Substitutions in an antibody Fv against a Zn-ribbon OB-fold protein

The target is a Zn-ribbon domain-containing OB-fold protein from Hyphomicrobiales.

Target sequence: MASLTEALDHQPETGAFWDALAQGRFLLRHCRTCERAHWYPRAVCPHCAGTDTEWREASGKGRIYSYSISRTVQPQYAIAYVTLAEGPTMMTNIVDGDLERIAIDAAVELAPGHSVEGTALPVFRLMCLERDED

Starting Fv, numbered sequentially along each chain: VH: QVELVQSGAEVKKPGESLKISCKGSGYTFTNYAIGWVRQAPGKGLEWMGEIDLYRNRIEYSPSFQGQVTISADKSISTAYLQWSSLKASDTAMYYCAREHLVYMNLYYWGQGTLVTVSS VL: DIALTQPASVSGSPGQSITISCTGTSNDNANMKYVSWYQQHPGKAPKLMIYEVSKRRSGVSNRFSGSKSGNTASLTISGLQAEDEADYYCSSYDVFGGIYVFGGGTKLTVL

Folding the sequences together gives this model.
Amino acid sequence: MASLTEALDHQPETGAFWDALAQGRFLLRHCRTCERAHWYPRAVCPHCAGTDTEWREASGKGRIYSYSISRTVQPQYAIAYVTLAEGPTMMTNIVDGDLERIAIDAAVELAPGHSVEGTALPVFRLMCLERDED
Amino acid sequence: QVELVQSGAEVKKPGESLKISCKGSGYTFTNYAIGWVRQAPGKGLEWMGEIDLYRNRIEYSPSFQGQVTISADKSISTAYLQWSSLKASDTAMYYCAREHLVYMNLYYWGQGTLVTVSS
Amino acid sequence: DIALTQPASVSGSPGQSITISCTGTSNDNANMKYVSWYQQHPGKAPKLMIYEVSKRRSGVSNRFSGSKSGNTASLTISGLQAEDEADYYCSSYDVFGGIYVFGGGTKLTVL
Repeated sequence: MASLTEALDHQPETGAFWDALAQGRFLLRHCRTCERAHWYPRAVCPHCAGTDTEWREASGKGRIYSYSISRTVQPQYAIAYVTLAEGPTMMTNIVDGDLERIAIDAAVELAPGHSVEGTALPVFRLMCLERDED
Repeated sequence: QVELVQSGAEVKKPGESLKISCKGSGYTFTNYAIGWVRQAPGKGLEWMGEIDLYRNRIEYSPSFQGQVTISADKSISTAYLQWSSLKASDTAMYYCAREHLVYMNLYYWGQGTLVTVSS
Repeated sequence: DIALTQPASVSGSPGQSITISCTGTSNDNANMKYVSWYQQHPGKAPKLMIYEVSKRRSGVSNRFSGSKSGNTASLTISGLQAEDEADYYCSSYDVFGGIYVFGGGTKLTVL
């Protein structure tokens, strides 16, 4: 059967992202024409249709833009749109935390996460940070 | 109440070493970064670098890479800025500031440490 | 290298509005998303006034406002008062580089 590396070689647009994520690194695609990063990390820029795009290391930091908590299933889970520090907003899950602390504008960071098949997933967890008030 | 308290003023000669400190209180020290900002007499603010205590990373401004060492002791909630060999051009006020890792601001500032280097 | 350019000085009379500009160099941040403004009175540490372009620090008067257009951020002080006389610094954050940069500072004189 084909190795995981060979399977990833058949996805040239996003293979580097998934390889890096498996090592705990978060990459974004950056367009040098319009100077914007984008999610989902396709080779063609969704903002300007430019092809002069490159991988850049991203911080793995963001803030919750919106969220939904499913409380009718066990285990309970949260889906969120997270606005990354680099600009893009992505849909993800909020893991490893008290669901009651999930709120608009709450700070989150990339967290370890895997599918049931063992594939690394880009999931986020709440950071233990206060807003800067007082 | 969040406070950053810096060590006292220093008068030194060129070639001497120096380590100044910034002690944080009133918050969880390891959830933020501590940045260091230089202000030469009569001049503007210059960001020197930071220690990110959440991620355990140190970052320097290109202008200060190799010129100073930033460190911290988490057990006493203290960050440090140090020189192995001071120059007269190191004469300045040095501030520490708590940096928010997501909102990217320097909200709380220490009172400053005046370092004077002259022969 | 990222650089922020501010005017060296601005002045105004009590009750007037003034604006301080902060212009970035081209190659980092079409967004200028993380611009902050700091006020510094003589002999004192800087004080954060505005962050993320336009968000006021808690306790800062609504006379202070921030905005941007392109690669230029602006701090506007309305209803100018004597205590507003100070040095003002902008800063930005290069998310990919992980560094902050300050502008050169602007001396505000209240006449």

All structures and changes in binding described here are computed predictions, not measurements.

Design 1. The starting Fv is the parent, and it receives two heavy-chain substitutions, H to N at position 100 and Y to H at position 103. H100 rests on target L129 and hydrogen-bonds to the E130 backbone, while Y103 lies against target R63 and R131 and hydrogen-bonds to R131 and the D105 backbone. Under these substitutions, predicted affinity moves sharply downward. The complex cannot be modelled reliably. The shorter side chains may miss their partners, but this design cannot separate their effects.

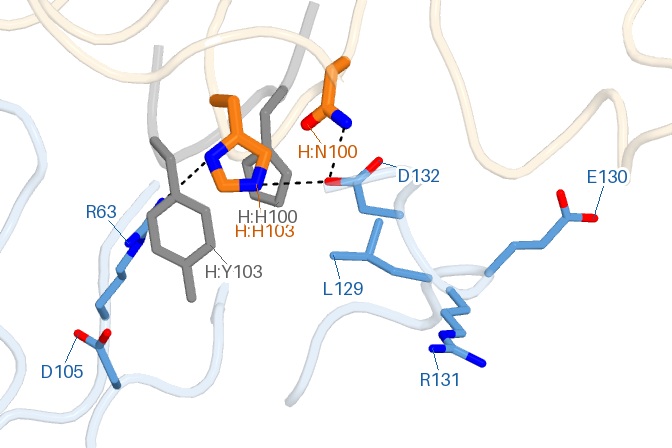
Heavy-chain H to N at position 100 and Y to H at position 103, with old side chains gray, new ones orange, and target residues, including R63, D105, L129 and E130, blue. In every panel, a dashed line is a polar contact in that particular model; a bond that most other predictions lack is treated as absent in the text.

Design 2. The substitution is V to Y at heavy-chain position 102, where valine sits among target K61, R63, A107 and M127. With tyrosine in place, the Fv is expected to bind much worse. Its new contacts are uncertain, but a large ring probably does not fit a space that holds a small branched side chain.

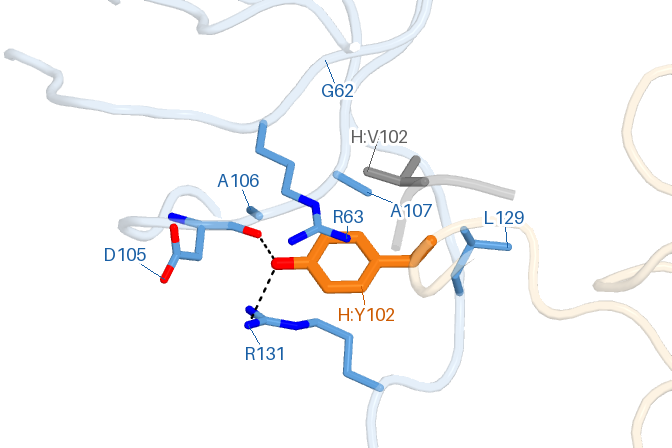
Heavy-chain V to Y at position 102, near target G62, R63, A107 and L129.

Design 3. The heavy chain takes Y to R at position 54 and L to Q at position 101. Y54 touches target M127 and E109, hydrogen-bonding to the latter. L101 lies on target M127 and L129, and its backbone hydrogen-bonds to target K61. Computed affinity, with the parent as reference, decreases greatly. No dependable structure emerges. Either substitution could be costly, since each brings a more polar group to a partly hydrophobic surface.

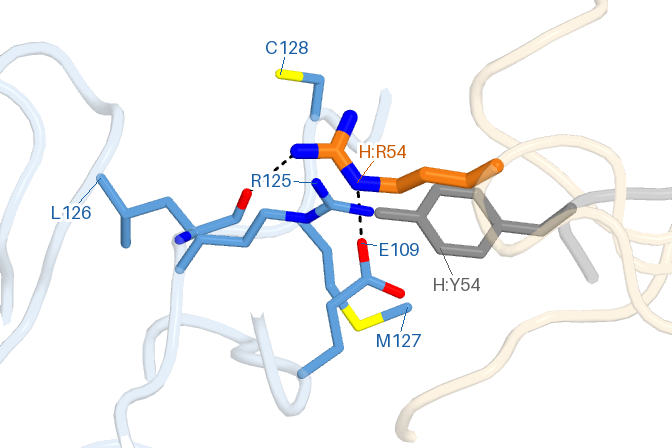
Heavy-chain Y to R at position 54, near target E109, R125 and M127.

Design 4. The substitution is F to L at light-chain position 96, whose ring leans on target R56, E57 and E86. If it were made, the prediction is that binding would be severely compromised. The leucine cannot be placed with confidence. Because it is also hydrophobic, the loss suggests that the breadth and flatness of the ring matter.

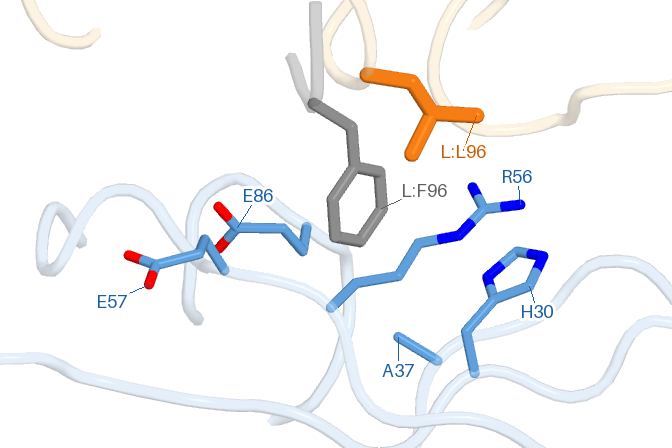
Light-chain F to L at position 96, overlaid on the parent's pose beside target R56, E57 and E86.

Design 5. This design pairs Y to H at heavy-chain position 32 with V to Q at light-chain position 95. Y32 hydrogen-bonds to the backbone of target E130, and V95 touches target A85 and E86. The pair worsens predicted binding markedly and leaves the binding geometry unresolved. The longer glutamine may crowd its site, although the histidine could equally be responsible.

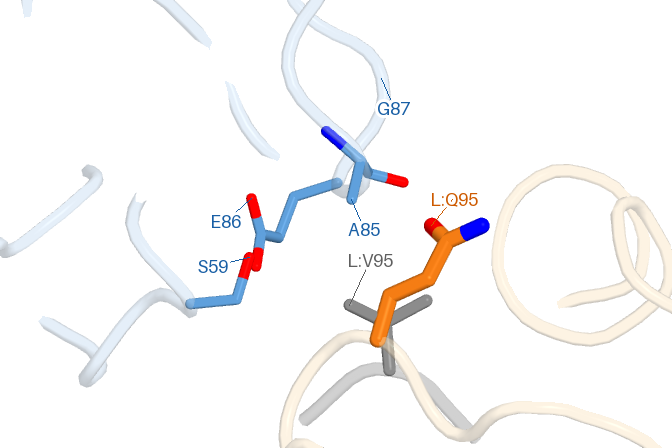
Light-chain V to Q at position 95, near target S59, A85 and E86.

Design 6. The heavy chain takes N to D at position 31, together with Y to H at position 103, the tyrosine that meets target R63, D105 and R131. N31 contacts target C128 and L129 and hydrogen-bonds to the C128 backbone. Under this pair, modelled affinity falls steeply. There is no trustworthy structure to apportion the loss. Aspartate lacks the hydrogen-bond donor of asparagine, which could matter, but its own cost is unknown.

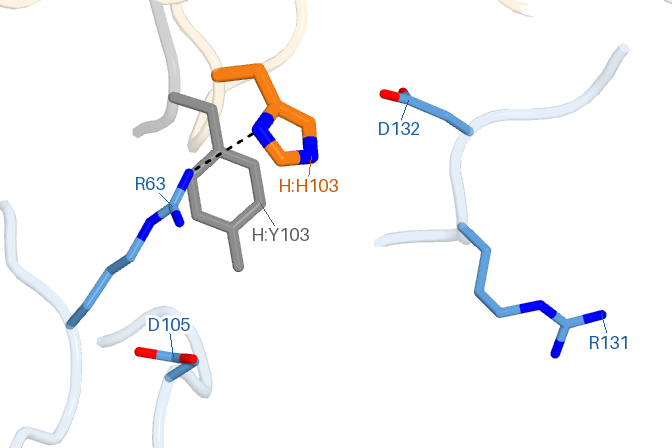
Heavy-chain Y to H at position 103, near target R63, D105, R131 and D132.

Design 7. Here V to S at heavy-chain position 102 accompanies Y to E at light-chain position 93. V102 nestles among target K61, R63, A107 and M127, whereas Y93 only grazes K61. With both in place, the Fv is predicted to bind far worse. Its placement on the target is uncertain. Serine may supply too little nonpolar surface, though losing the light-chain ring for a charge may also contribute.

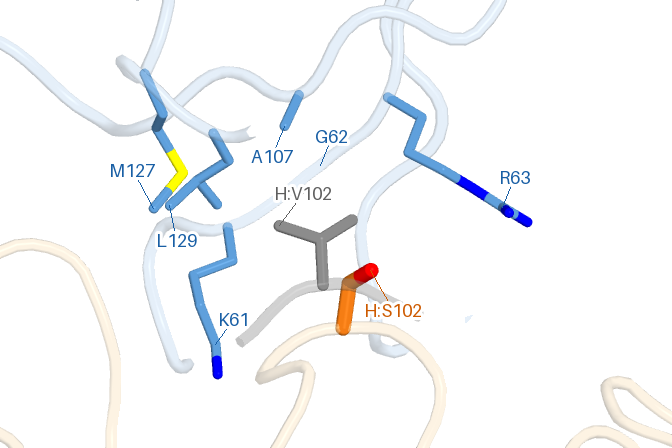
Heavy-chain V to S at position 102, overlaid on the parent's pose among target K61, R63, A107 and M127.

Design 8. The substitution Y to H at heavy-chain position 103 now stands alone, replacing the ring that touches target R63 and R131 and reaches the D105 backbone. Relative to the parent, predicted affinity decreases greatly. No reliable contacts can be assigned, but histidine is probably too short to stand in for the tyrosine hydroxyl. This substitution could by itself explain designs 1 and 6, although that does not show its partners there to be harmless.

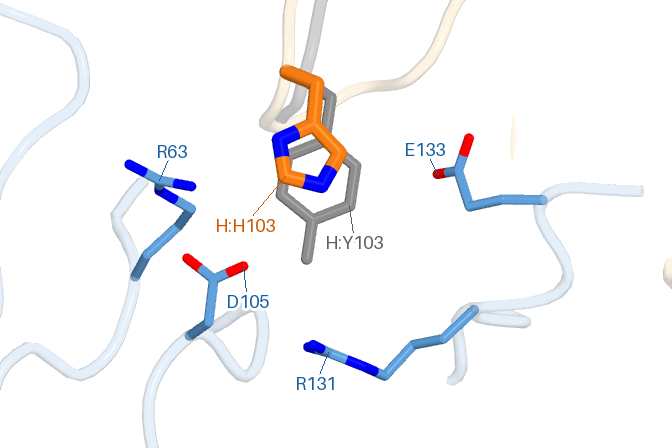
Heavy-chain Y to H at position 103, near target R63, D105, R131 and E133.

Design 9. The light chain takes S to H at position 26 and V to T at position 95. S26 has no lasting contact with the target, and V95 rests on target A85 and E86. If both were made, binding would be expected to improve, and this design becomes the parent. T95 keeps both contacts, while H26 makes no steady one in this model. Threonine preserves the branched shape of valine, which may be why it fits, but the contacts do not explain the gain or assign it to either substitution.

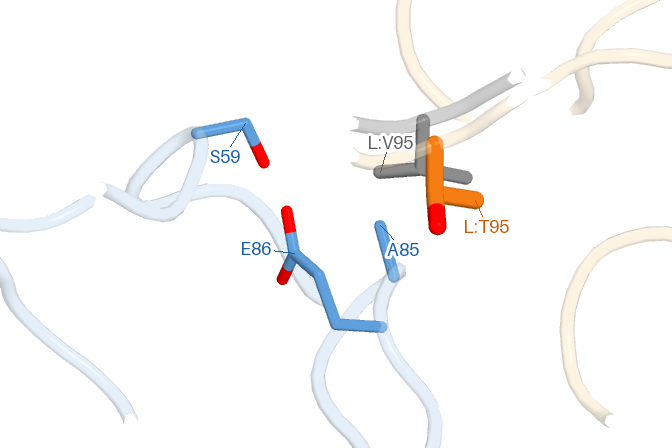
Light-chain V to T at position 95, near target S59, A85 and E86.

Design 10. Consider Y to S at heavy-chain position 32, where tyrosine hydrogen-bonds to the backbone of target E130. The substitution improves predicted binding and is carried forward in the new parent. S32 has no steady target contact, but heavy-chain Y27 now lies against target E130, the heavy-chain T28 backbone hydrogen-bonds to that residue, and heavy-chain N31 settles against target C128. Meanwhile heavy-chain Y54 loses its contacts with target E109, and heavy-chain R98 its salt bridge with target D132. A small side chain may let the loop approach the target more closely, outweighing these losses.

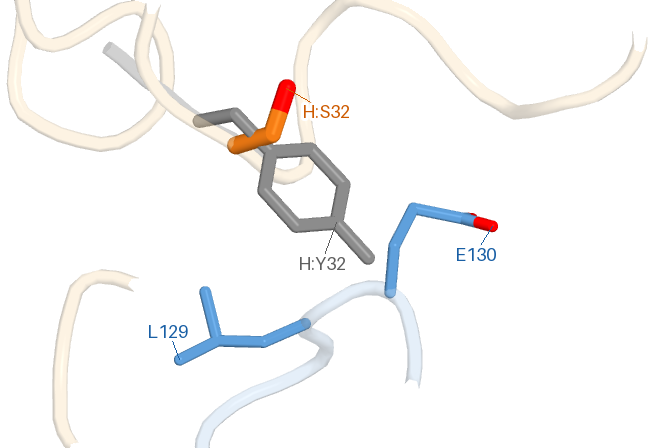
Heavy-chain Y to S at position 32, near target L129 and E130.

Design 11. The substitution is R to W at heavy-chain position 98, where the parent's arginine hydrogen-bonds to the backbone of target R131. Under this substitution, computed affinity moves far downward. The model gives no dependable arrangement. A rigid, bulky indole probably cannot reproduce the reach and hydrogen bonding of arginine.

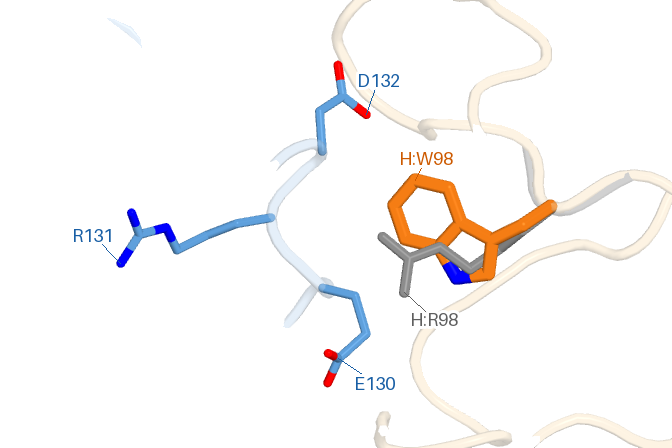
Heavy-chain R to W at position 98, overlaid on the parent's pose beside target E130, R131 and D132.

Design 12. The substitution is S to P at light-chain position 58, whose backbone hydrogen-bonds to target E133. With proline in place, the Fv is predicted to bind about the same, so the parent is retained. Proline has no backbone NH to donate and instead rests against E133, while heavy-chain Y107 loses its hydrogen bond to that residue. The new packing may offset these bonds, or they may contribute little.

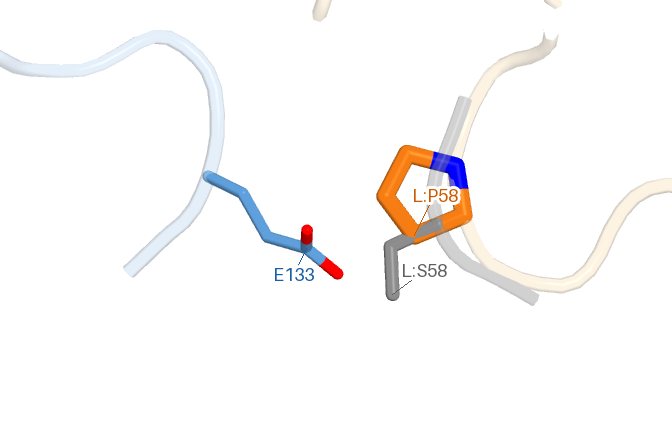
Light-chain S to P at position 58, beside target E133.

Design 13. The substitution is H to R at heavy-chain position 100. In the parent, histidine hydrogen-bonds to the backbone of target E130 and touches target D132. Against that reference, modelled affinity decreases sharply, and the new contacts cannot be established. The nearby acidic residues might seem to invite a positive charge, but arginine is perhaps too long to preserve the fit against the backbone.

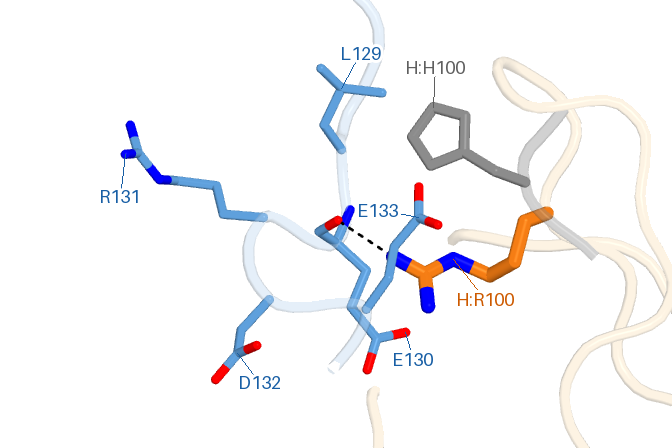
Heavy-chain H to R at position 100, near target L129, E130, R131 and D132.

Design 14. The substitution is Y to T at heavy-chain position 54. The parent's tyrosine covers target M127, C128 and L129 and hydrogen-bonds to the C128 backbone. If it were replaced, predicted binding would be badly compromised. The resulting complex is uncertain, but threonine is probably too small to span this patch and reach the backbone.

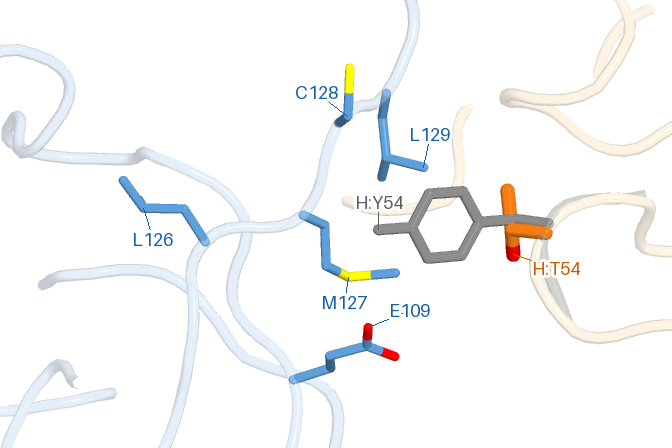
Heavy-chain Y to T at position 54, overlaid on the parent's pose beside target M127, C128 and L129.

The best of the series is design 10, which carries light-chain S to H at position 26 and V to T at position 95, with heavy-chain Y to S at position 32. It is predicted to bind far better than the starting Fv. Its interface is modelled with confidence, and in it light-chain H26 touches target E35.

Final Fv: VH: QVELVQSGAEVKKPGESLKISCKGSGYTFTNSAIGWVRQAPGKGLEWMGEIDLYRNRIEYSPSFQGQVTISADKSISTAYLQWSSLKASDTAMYYCAREHLVYMNLYYWGQGTLVTVSS VL: DIALTQPASVSGSPGQSITISCTGTHNDNANMKYVSWYQQHPGKAPKLMIYEVSKRRSGVSNRFSGSKSGNTASLTISGLQAEDEADYYCSSYDTFGGIYVFGGGTKLTVL

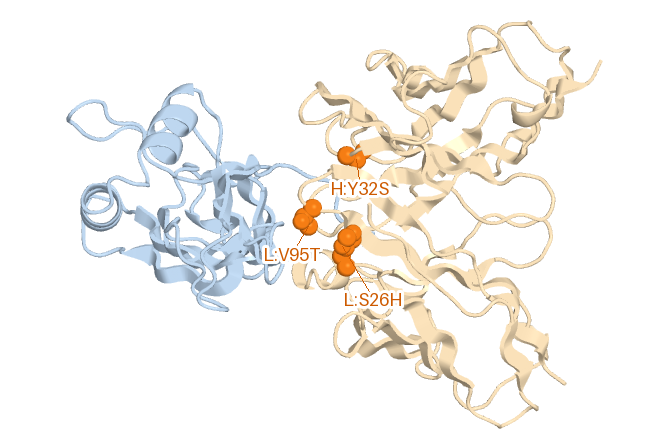
The whole final complex, with the target pale blue, the Fv pale orange, and side chains that differ from the start as orange spheres.

The predictions favor a binder that follows the target segment from M127 to E133, covering its nonpolar side chains and hydrogen-bonding to its backbone. On the heavy chain, this calls for a large aromatic at Y54, a compact polar ring at H100 and a long, flexible donor at R98. Heavy-chain N31 and L101 also line this segment, though neither is varied alone. Near target R63, the preference is for a small hydrophobe at heavy-chain V102 and the full reach of heavy-chain Y103. Around target E86, it is for an aromatic ring at light-chain F96, with a short branched residue accommodated at position 95.

Serine is favored over tyrosine at heavy-chain position 32, so a direct hydrogen bond is not always worth keeping, and light-chain position 58 tolerates proline. The predictions argue against shrinking the aromatics at heavy-chain 54 and 103 or light-chain 96, and against adding bulk at heavy-chain 98, 100 or 102, even where a new charge looks complementary.